An isoleucine on a helix of the target, an FCD domain-containing protein from Stappiaceae, sat at the centre of this site, a greasy knob flanked by glutamate, arginine and glutamine side chains. The binder was a 116-residue nanobody, numbered here sequentially along the chain rather than by an antibody scheme. All structures and binding effects were predicted by computation, not measured in a laboratory.

Target sequence: MAGHVLAGLSDEERHALYLRLIQRLLPGLHGELEHRPLNGELLIRHQVLLQRAHDAERRRGIAGHWTFDANRLIGLAQAVEIAGKLASRL

Starting binder: EVQLVESGGGQVETGGSLRLSCQASGSILSLSAVAWFRQRPGKEREFVATILISNGSTTYGSSVKGRFTISRDNAKSTVYLQMNSLKPEDTAVYYCYALSLRGDSWGQGTQVTVSS

Folding the sequences together gives this model.
């Protein structure tokens, strides 16, 4: 998947992209949706965990850590942005 | 666990302003996020605003964006909701919500009534 402009996506397309991103990047969060509807409380939890994962990956990149994954960092940044937009529409 | 006490609710005229406070037991720096929700008469509880504690990032519900501001004062262990340009539709019980590593907590709620 190429990193293209998120602003051109419909709400439904953004939601679908979000689900694919969290399935790949933080599968535990995706798994929670099998048991709970996506609501305001759950999105706050998603925002917290996505931001922590993003910041951790960024720190690995700054430090030159051998596990750094630039594609993961980009995906996490996209997921953080979409989660913020989804929270505002609830 | 974390205890949350809301205050600052009351009655105000349309177009007026009100500031809600949510005081947490202990330091808010130990929390992951603090948020406000509200329950309007006859409606389900809905998201209003959140602040992530680690970086101060804020998010707002579409019906309040541009009118409400969430902020914090770490020294007072308090999160605020500044509500401007109030409308009758903002009449609700407002709840403080906190997420920590151990789970979540809700306050008791504070009533806001906006008269026309």
């Amino acid at each position: 998947m190429a990193g293209h402009v998120l602003a051109g996506l419909s709400d439904e397309e953004r939601h679908a992209l979000y689900l694919r991103l969290i399935q790949r990047l933080l599968p535990g969060l995706h798994g929670e949706l099998e048991h709970r509807p996506l609501n305001g409380e759950l999105l706050i939890r998603h925002q917290v965990l996505l931001q922590r994962a993003h910041d951790a990956e960024r720190r690995r990149g700054i430090a030159g850590h051998w596990t750094f994954d630039a594609n993961r960092l980009i995906g996490l940044a996209q997921a953080v942005e979409i989660a913020g937009k989804l929270a505002s529409r609830l | 666990e974390v205890q949350l006490v809301e205050s600052g609710g009351g009655q105000v005229e349309t177009g007026g302003s009100l500031r809600l406070s949510c005081q947490a037991s202990g330091s808010i720096l130990s929390l992951s996020a603090v948020a406000w929700f509200r329950q309007r008469p006859g409606k389900e509880r809905e998201f209003v605003a959140t602040i992530l504690i680690s970086n101060g990032s804020t998010t707002y519900g579409s019906s309040v964006k541009g009118r409400f501001t969430i902020s914090r004062d770490n020294a007072k262990s308090t999160v605020y909701l500044q509500m401007n340009s109030l409308k009758p539709e903002d009449t609700a019980v407002y709840y403080c919500y906190a997420l920590s590593l151990r789970g979540d907590s809700w306050g008791q709620g504070t009533q806001v009534t906006v008269s026309s």

At the start, the binder's Phe37, Phe47, Thr50, Tyr97 and Leu99 surrounded that isoleucine, the target's Ile44. Binder loops CDR1 and CDR2 reached the target's Gln47, Val48, Gln51 and Arg52. Each round altered the parent, the best design so far, and every replacement below was made in the binder.

## Round 1: positions 29, 32 and 54

Together, Leu29→Ala, Ser32→Asp and Ser54→Thr tightened the predicted hold on the target. Positions 29 and 54 made no steady contact before or after. In CDR1, Asp32 still lay against the target's Val48, though the serine's hydrogen bond to Arg52 was gone. The binder's Phe47 gained packing on the target's Leu90, and its Leu101 on Arg52. An acid near an arginine plausibly helped, but no replacement could be credited alone. All three were carried forward.

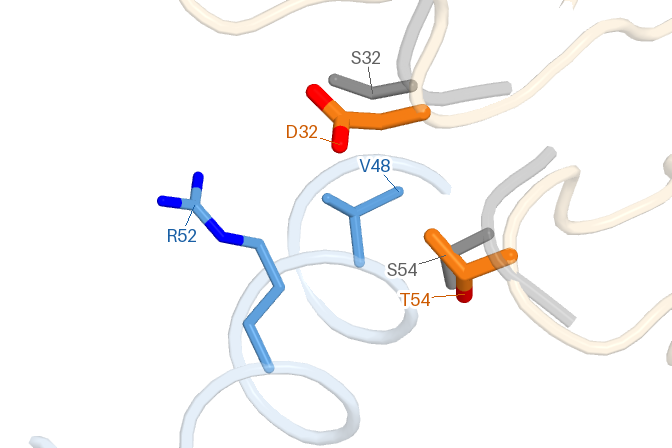
Ser32→Asp and Ser54→Thr with the target's Val48 and Arg52, showing old side chains in gray, new ones in orange and target residues in blue. Only one of the repeated predictions is pictured each time, with dashes for its possible hydrogen bonds; a bond that most other predictions lack is treated as absent in the text.

## Round 2: positions 32, 33 and 59

Given Asp32→Ile, Ala33→Ser and Thr59→Ser, predicted binding dropped steeply. The binder adopted a different pose, with Ile32 on the target's Leu49 instead of Val48, and Ser33 grazing Gly28 instead of Ile44 and Val48. In CDR2, position 59 lost its hydrogen bond to the target's Gln47. The blame could not be apportioned, and the parent stayed.

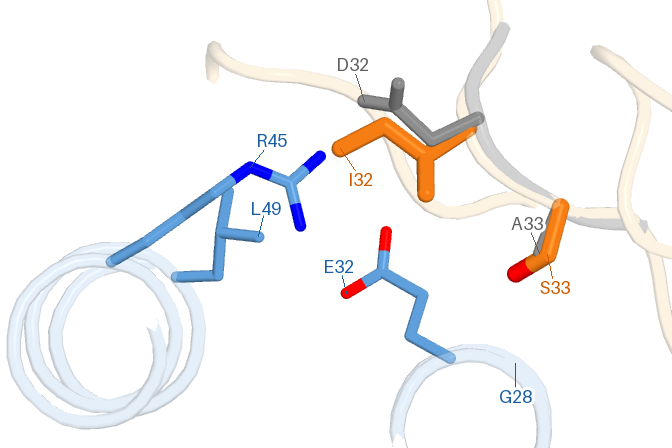
Asp32→Ile and Ala33→Ser, with the old binder laid onto the new pose, and the target's Gly28, Glu32, Arg45 and Leu49.

## Round 3: position 32

Asp32→Gly was evaluated and hurt predicted binding badly. Glycine only brushed the target's Val48, where aspartate had packed. A new backbone hydrogen bond between the binder's Ser62 and the target's Ser88 did not compensate. Losing the side chain probably cost both packing and a favorable charge near Arg52.

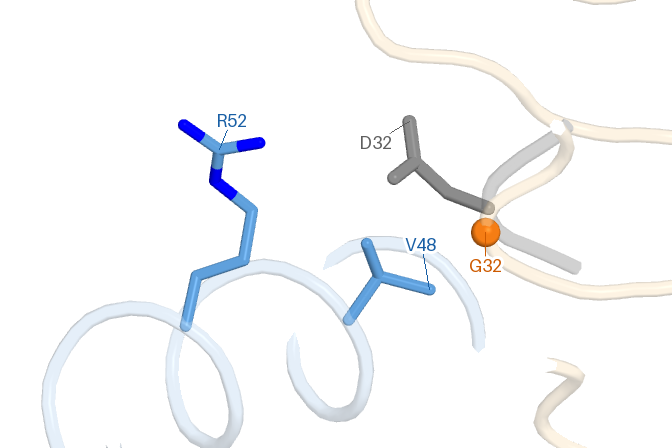
Asp32→Gly with the target's Val48 and Arg52.

## Round 4: position 32

When introduced, Asp32→Arg severely impaired modelled binding. Arginine still packed on the target's Val48, but the binder's Phe47 left Leu90 and its Asn55 lost a hydrogen bond to Gln51. Touching Val48 was evidently not enough, and a long cation probably suited the neighborhood of the target's Arg52 poorly. Asp32 remained.

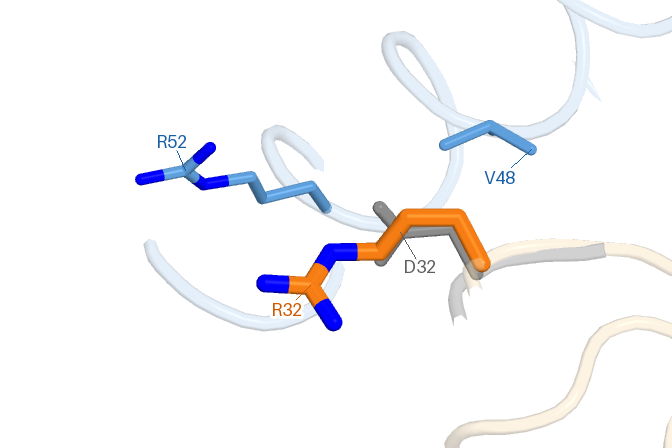
Asp32→Arg with the target's Val48 and Arg52.

## Round 5: position 33

Ala33→Leu left the predicted hold far looser. This CDR1 alanine had only skimmed the target's Ile44 and Val48, and with leucine the binder could not be placed reliably. Light contact need not mean spare room, and the larger side chain may not have fitted.

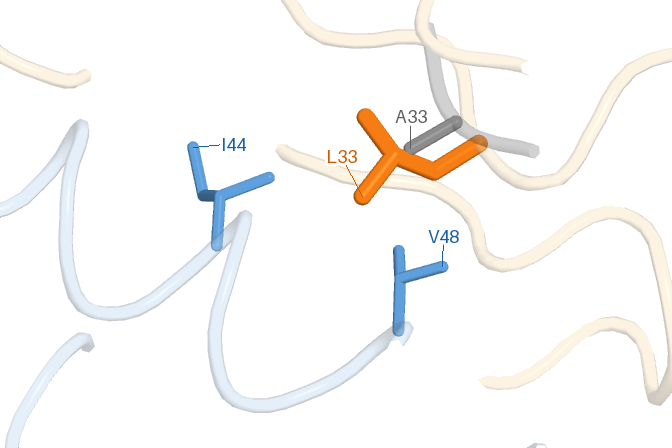
Ala33→Leu with the target's Ile44 and Val48.

## Round 6: position 55

With Asn55→Arg, expected binding stayed about level. This CDR2 position traded its hydrogen bond to the target's Gln51 for packing on it and a salt bridge to the target's Asp55, but also came near the like-charged Arg58. Gains and costs seemingly cancelled, and asparagine was kept.

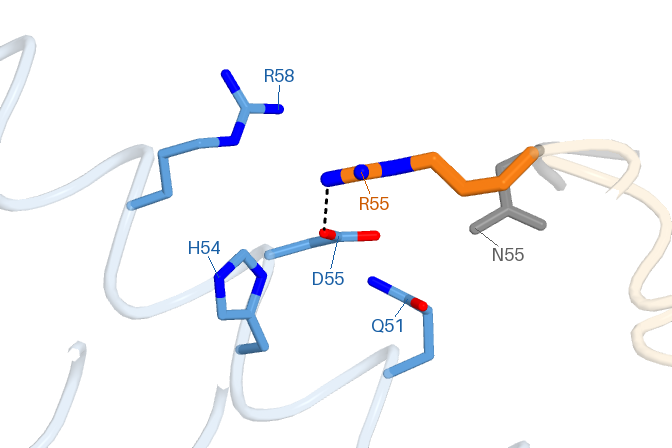
Asn55→Arg with the target's Gln51, His54, Asp55 and Arg58.

## Round 7: position 33

Ala33→Pro did great harm to computed binding. Alanine's light touch on the target's Ile44 and Val48 gave way to no dependable pose. Proline adds bulk, restricts the backbone and removes an amide hydrogen, any of which could have disturbed this position.

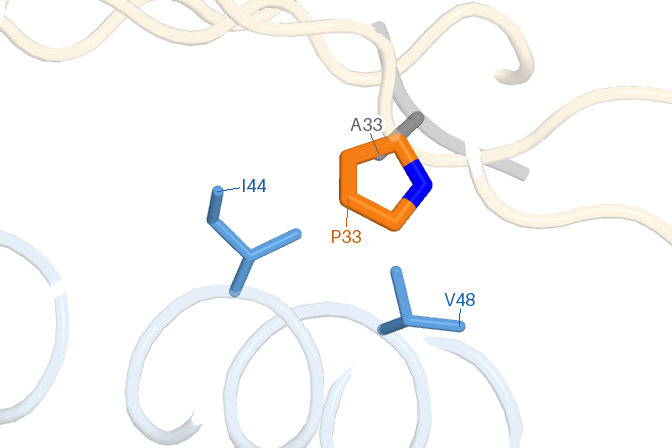
Ala33→Pro, laid onto the earlier design's pose, with the target's Ile44 and Val48.

## Round 8: positions 32, 52 and 101

Introducing Asp32→Tyr, Leu52→Arg and Leu101→Thr greatly weakened predicted binding, leaving the placement uncertain. In the parent, Asp32 had met the target's Val48, Leu52 in CDR2 its Gln47 and Gln51, and Leu101 in CDR3 its Arg52. Removing an acid and two leucines at once obscured which mattered most, and none of the replacements was kept.

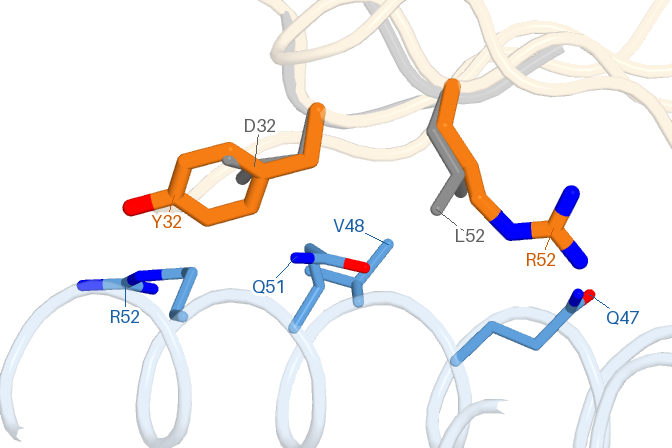
Leu52→Arg and Asp32→Tyr, laid onto the earlier design's pose, with the target's Gln47, Val48, Gln51 and Arg52.

## Round 9: position 104

Asp104→Lys made the modelled grip tighter. The CDR3 aspartate had had no steady partner, whereas lysine formed a salt bridge with the target's Glu41. Putting a long, flexible cation in place of an acid near that glutamate likely explained the gain. This design became the parent.

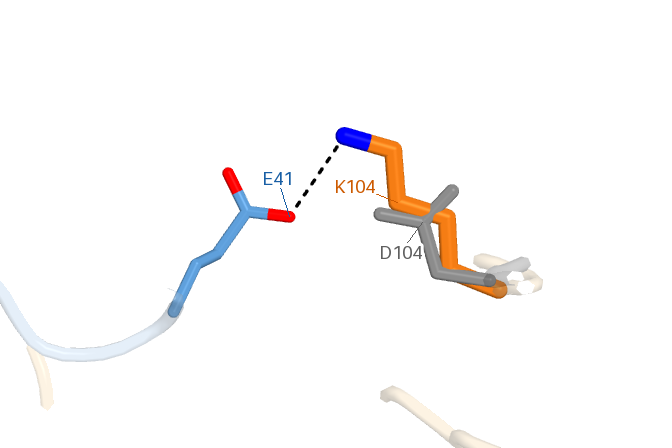
Asp104→Lys with the target's Glu41.

## Round 10: position 97

Predicted binding fell sharply with Tyr97→Ile. The CDR3 tyrosine had rested on the target's Glu41 and Ile44, and without it no convincing complex emerged. Isoleucine is hydrophobic too, but presumably lacked the reach and polar tip to serve both neighbors.

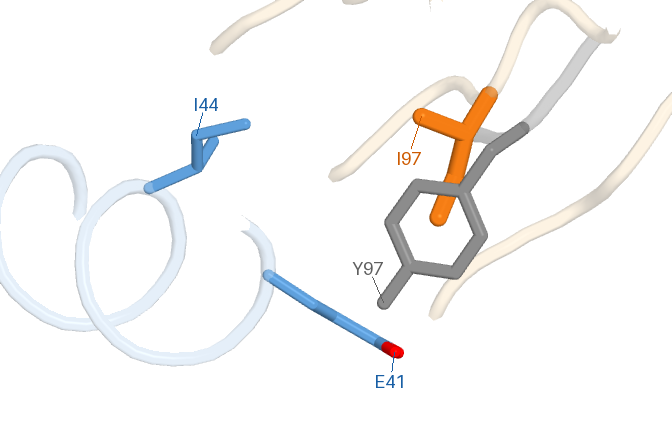
Tyr97→Ile with the target's Glu41 and Ile44.

## Round 11: positions 32, 35 and 97

Evaluated together, Asp32→Gly, Ala35→Asn and Tyr97→Phe hurt expected binding heavily and gave no trustworthy pose. In the current parent, Asp32 both packed on the target's Val48 and formed a salt bridge with Arg52, Ala35 grazed Ile44, and Tyr97 covered Glu41 and Ile44. Glycine at 32 had already been damaging alone, so this round could not establish the worth of the tyrosine hydroxyl.

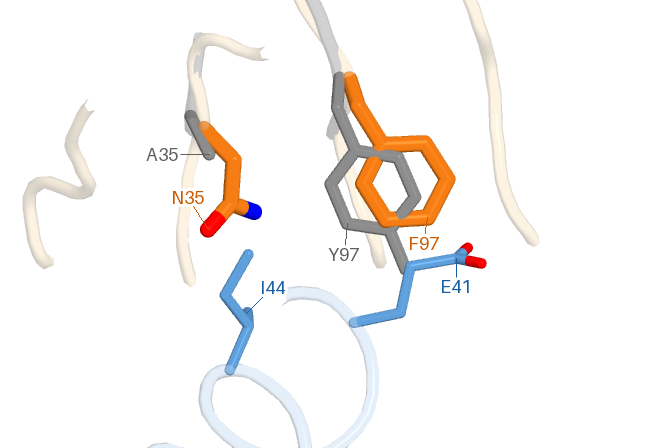
Tyr97→Phe and Ala35→Asn, laid onto the earlier design's pose, with the target's Glu41 and Ile44.

## Round 12: position 33

Once introduced, Ala33→Ile strongly impaired predicted binding. Instead of building on alanine's faint contact with the target's Ile44 and Val48, it left the binder without a settled position. As with leucine and proline, the likely problem was too little space.

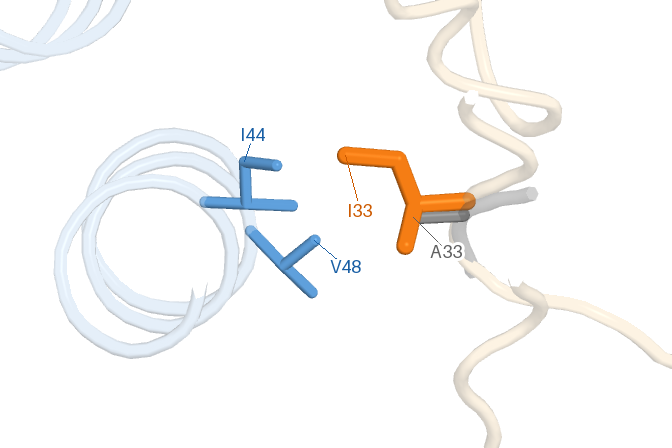
Ala33→Ile with the target's Ile44 and Val48.

## Round 13: positions 33, 59 and 99

Ala33→Val, Thr59→Glu and Leu99→Val left the computed hold much looser. Val33 did pack on the target's Ile44 and Val48. Glu59 gained a salt bridge to the target's Lys85 but gave up the Gln47 hydrogen bond and Ala87 contact. In CDR3, Val99 kept Val48 while losing Ile44 and Arg45.

Elsewhere, the binder's Phe37 left Ile44, Asn55 lost its bond to Gln51, Phe47 reached Ser88, and Lys104 neared the like-charged Arg45. The new contacts apparently could not repay thinner packing at the centre, and the parent stayed.

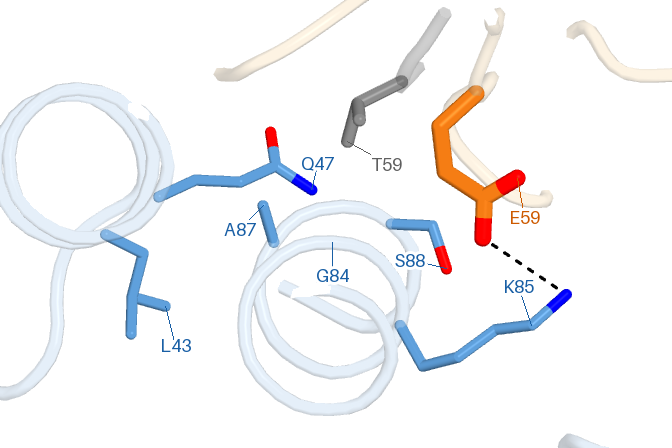
Thr59→Glu with the target's Leu43, Gln47, Gly84, Lys85, Ala87 and Ser88.

## Round 14: position 50

Given Thr50→Leu, predicted binding dropped. Either side chain at this CDR2 position packed on the target's Ile44, but with leucine the binder's Leu52 and Thr59 both lost the target's Gln47, and Thr59 also left Ala87. The extra bulk probably pushed these neighbors away.

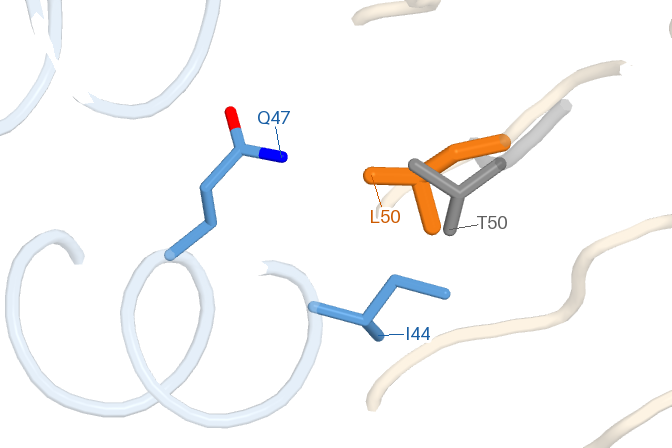
Thr50→Leu with the target's Ile44 and Gln47.

## Round 15: positions 32, 97 and 101

The combination of Asp32→Glu, Tyr97→Ala and Leu101→Ile badly hurt modelled binding, and no reliable pose was found. The parent's Asp32 and Leu101 had engaged the target's Arg52, and its Tyr97 had covered Glu41 and Ile44. Losing the ring was a likely cause, given round 10, but the two conservative replacements could not be judged separately.

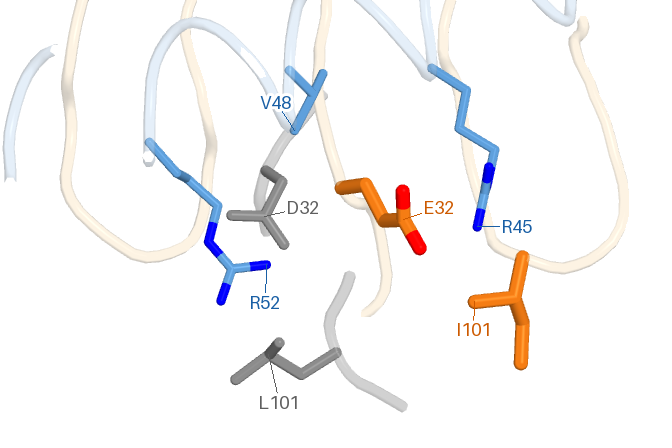
Asp32→Glu and Leu101→Ile with the target's Arg45, Val48 and Arg52.

## Round 16: position 50

When introduced, Thr50→Ser had little or no effect on predicted binding. Serine still packed on the target's Ile44, and only the contact between the binder's Thr59 and the target's Ala87 disappeared. The position seemed to tolerate shrinking better than growing. Threonine was retained.

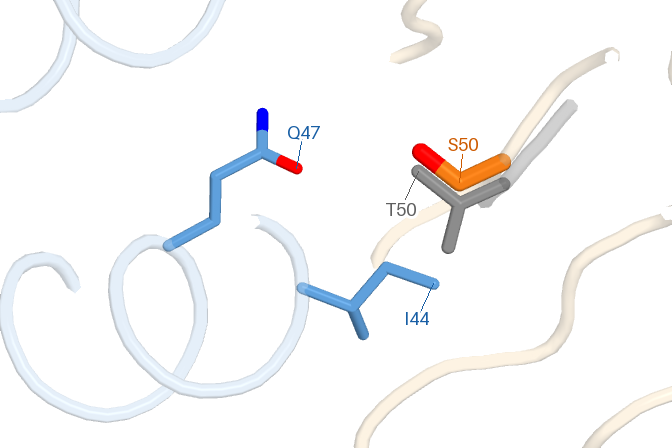
Thr50→Ser with the target's Ile44 and Gln47.

## Round 17: position 52

Leu52→Asp loosened the expected hold greatly. Leucine had lain across the target's Gln47 and Gln51, while aspartate hardly reached Gln51. The binder's Asn55, Leu99 and Trp106 lost contact with Gln51, Val48 and Glu41 respectively, although Lys104 gained packing on Glu41. Glutamines have nonpolar stems, which probably suited leucine better than a short, charged group.

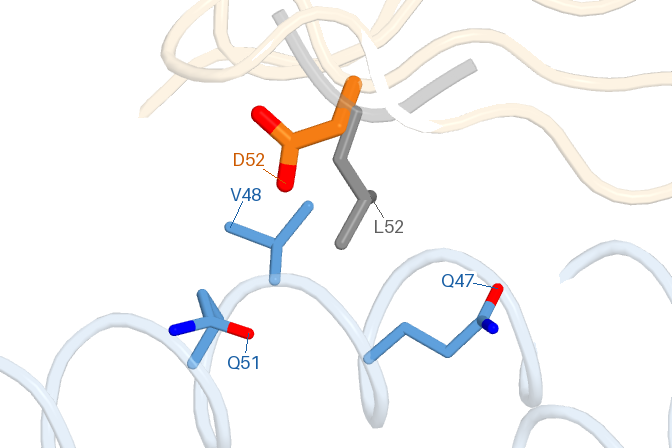
Leu52→Asp with the target's Gln47, Val48 and Gln51.

## Round 18: position 99

With Leu99→Phe, predicted binding rose. Phenylalanine kept leucine's contacts with the target's Ile44, Arg45 and Val48, while the binder's Leu101 gained Leu49 and its Thr59 lost Ala87. The broader ring probably covered this largely nonpolar patch more fully, and the replacement was kept.

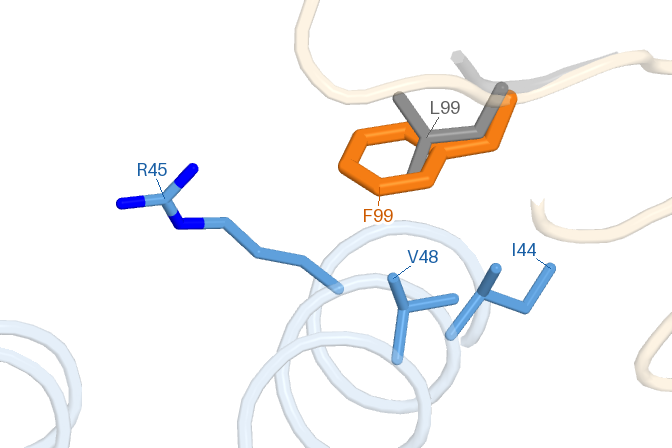
Leu99→Phe with the target's Ile44, Arg45 and Val48.

## What the target wanted

The best design carried Leu29→Ala, Ser32→Asp, Ser54→Thr, Asp104→Lys and Leu99→Phe. It was predicted to bind far better than the start, with a confidently modelled interface.

Final binder: EVQLVESGGGQVETGGSLRLSCQASGSIASLDAVAWFRQRPGKEREFVATILITNGSTTYGSSVKGRFTISRDNAKSTVYLQMNSLKPEDTAVYYCYAFSLRGKSWGQGTQVTVSS

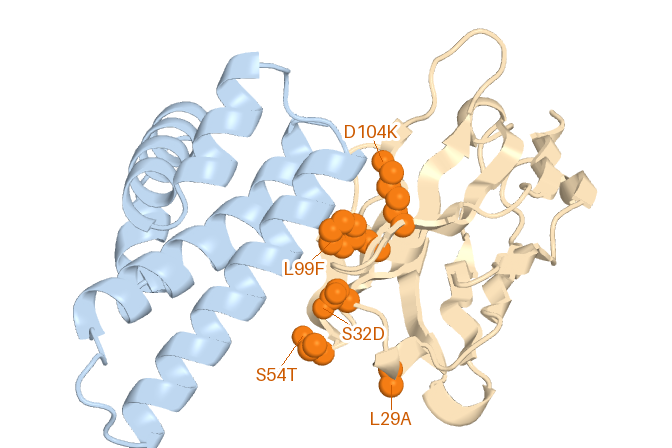
The whole final complex, with the target pale blue, the binder pale orange and side chains that differ from the start as orange spheres.

The predictions favored an aromatic enclosure around the target's Ile44, built from the binder's Phe37, Phe47, Tyr97 and Phe99, although the first two were never varied. Tyr97 also hydrogen-bonded to the target's Glu41 in the final model, beside the packing of Trp106.

Around that core, they favored complementary charges: Lys104 for the target's Glu41 and Asp32 for its Arg52. The binder's Leu52 supplied nonpolar cover for the target's Gln47 and Gln51, and Leu101 did so for Leu49 and Arg52. Binder Thr59 and Asn55 hydrogen-bonded to the glutamines, though arginine served about as well at 55.

Small side chains were favored at binder positions 33 (alanine) and 50 (threonine or serine). The predictions argued against bulk at either, glycine or arginine at 32, aspartate at 52, and giving up the tyrosine at 97.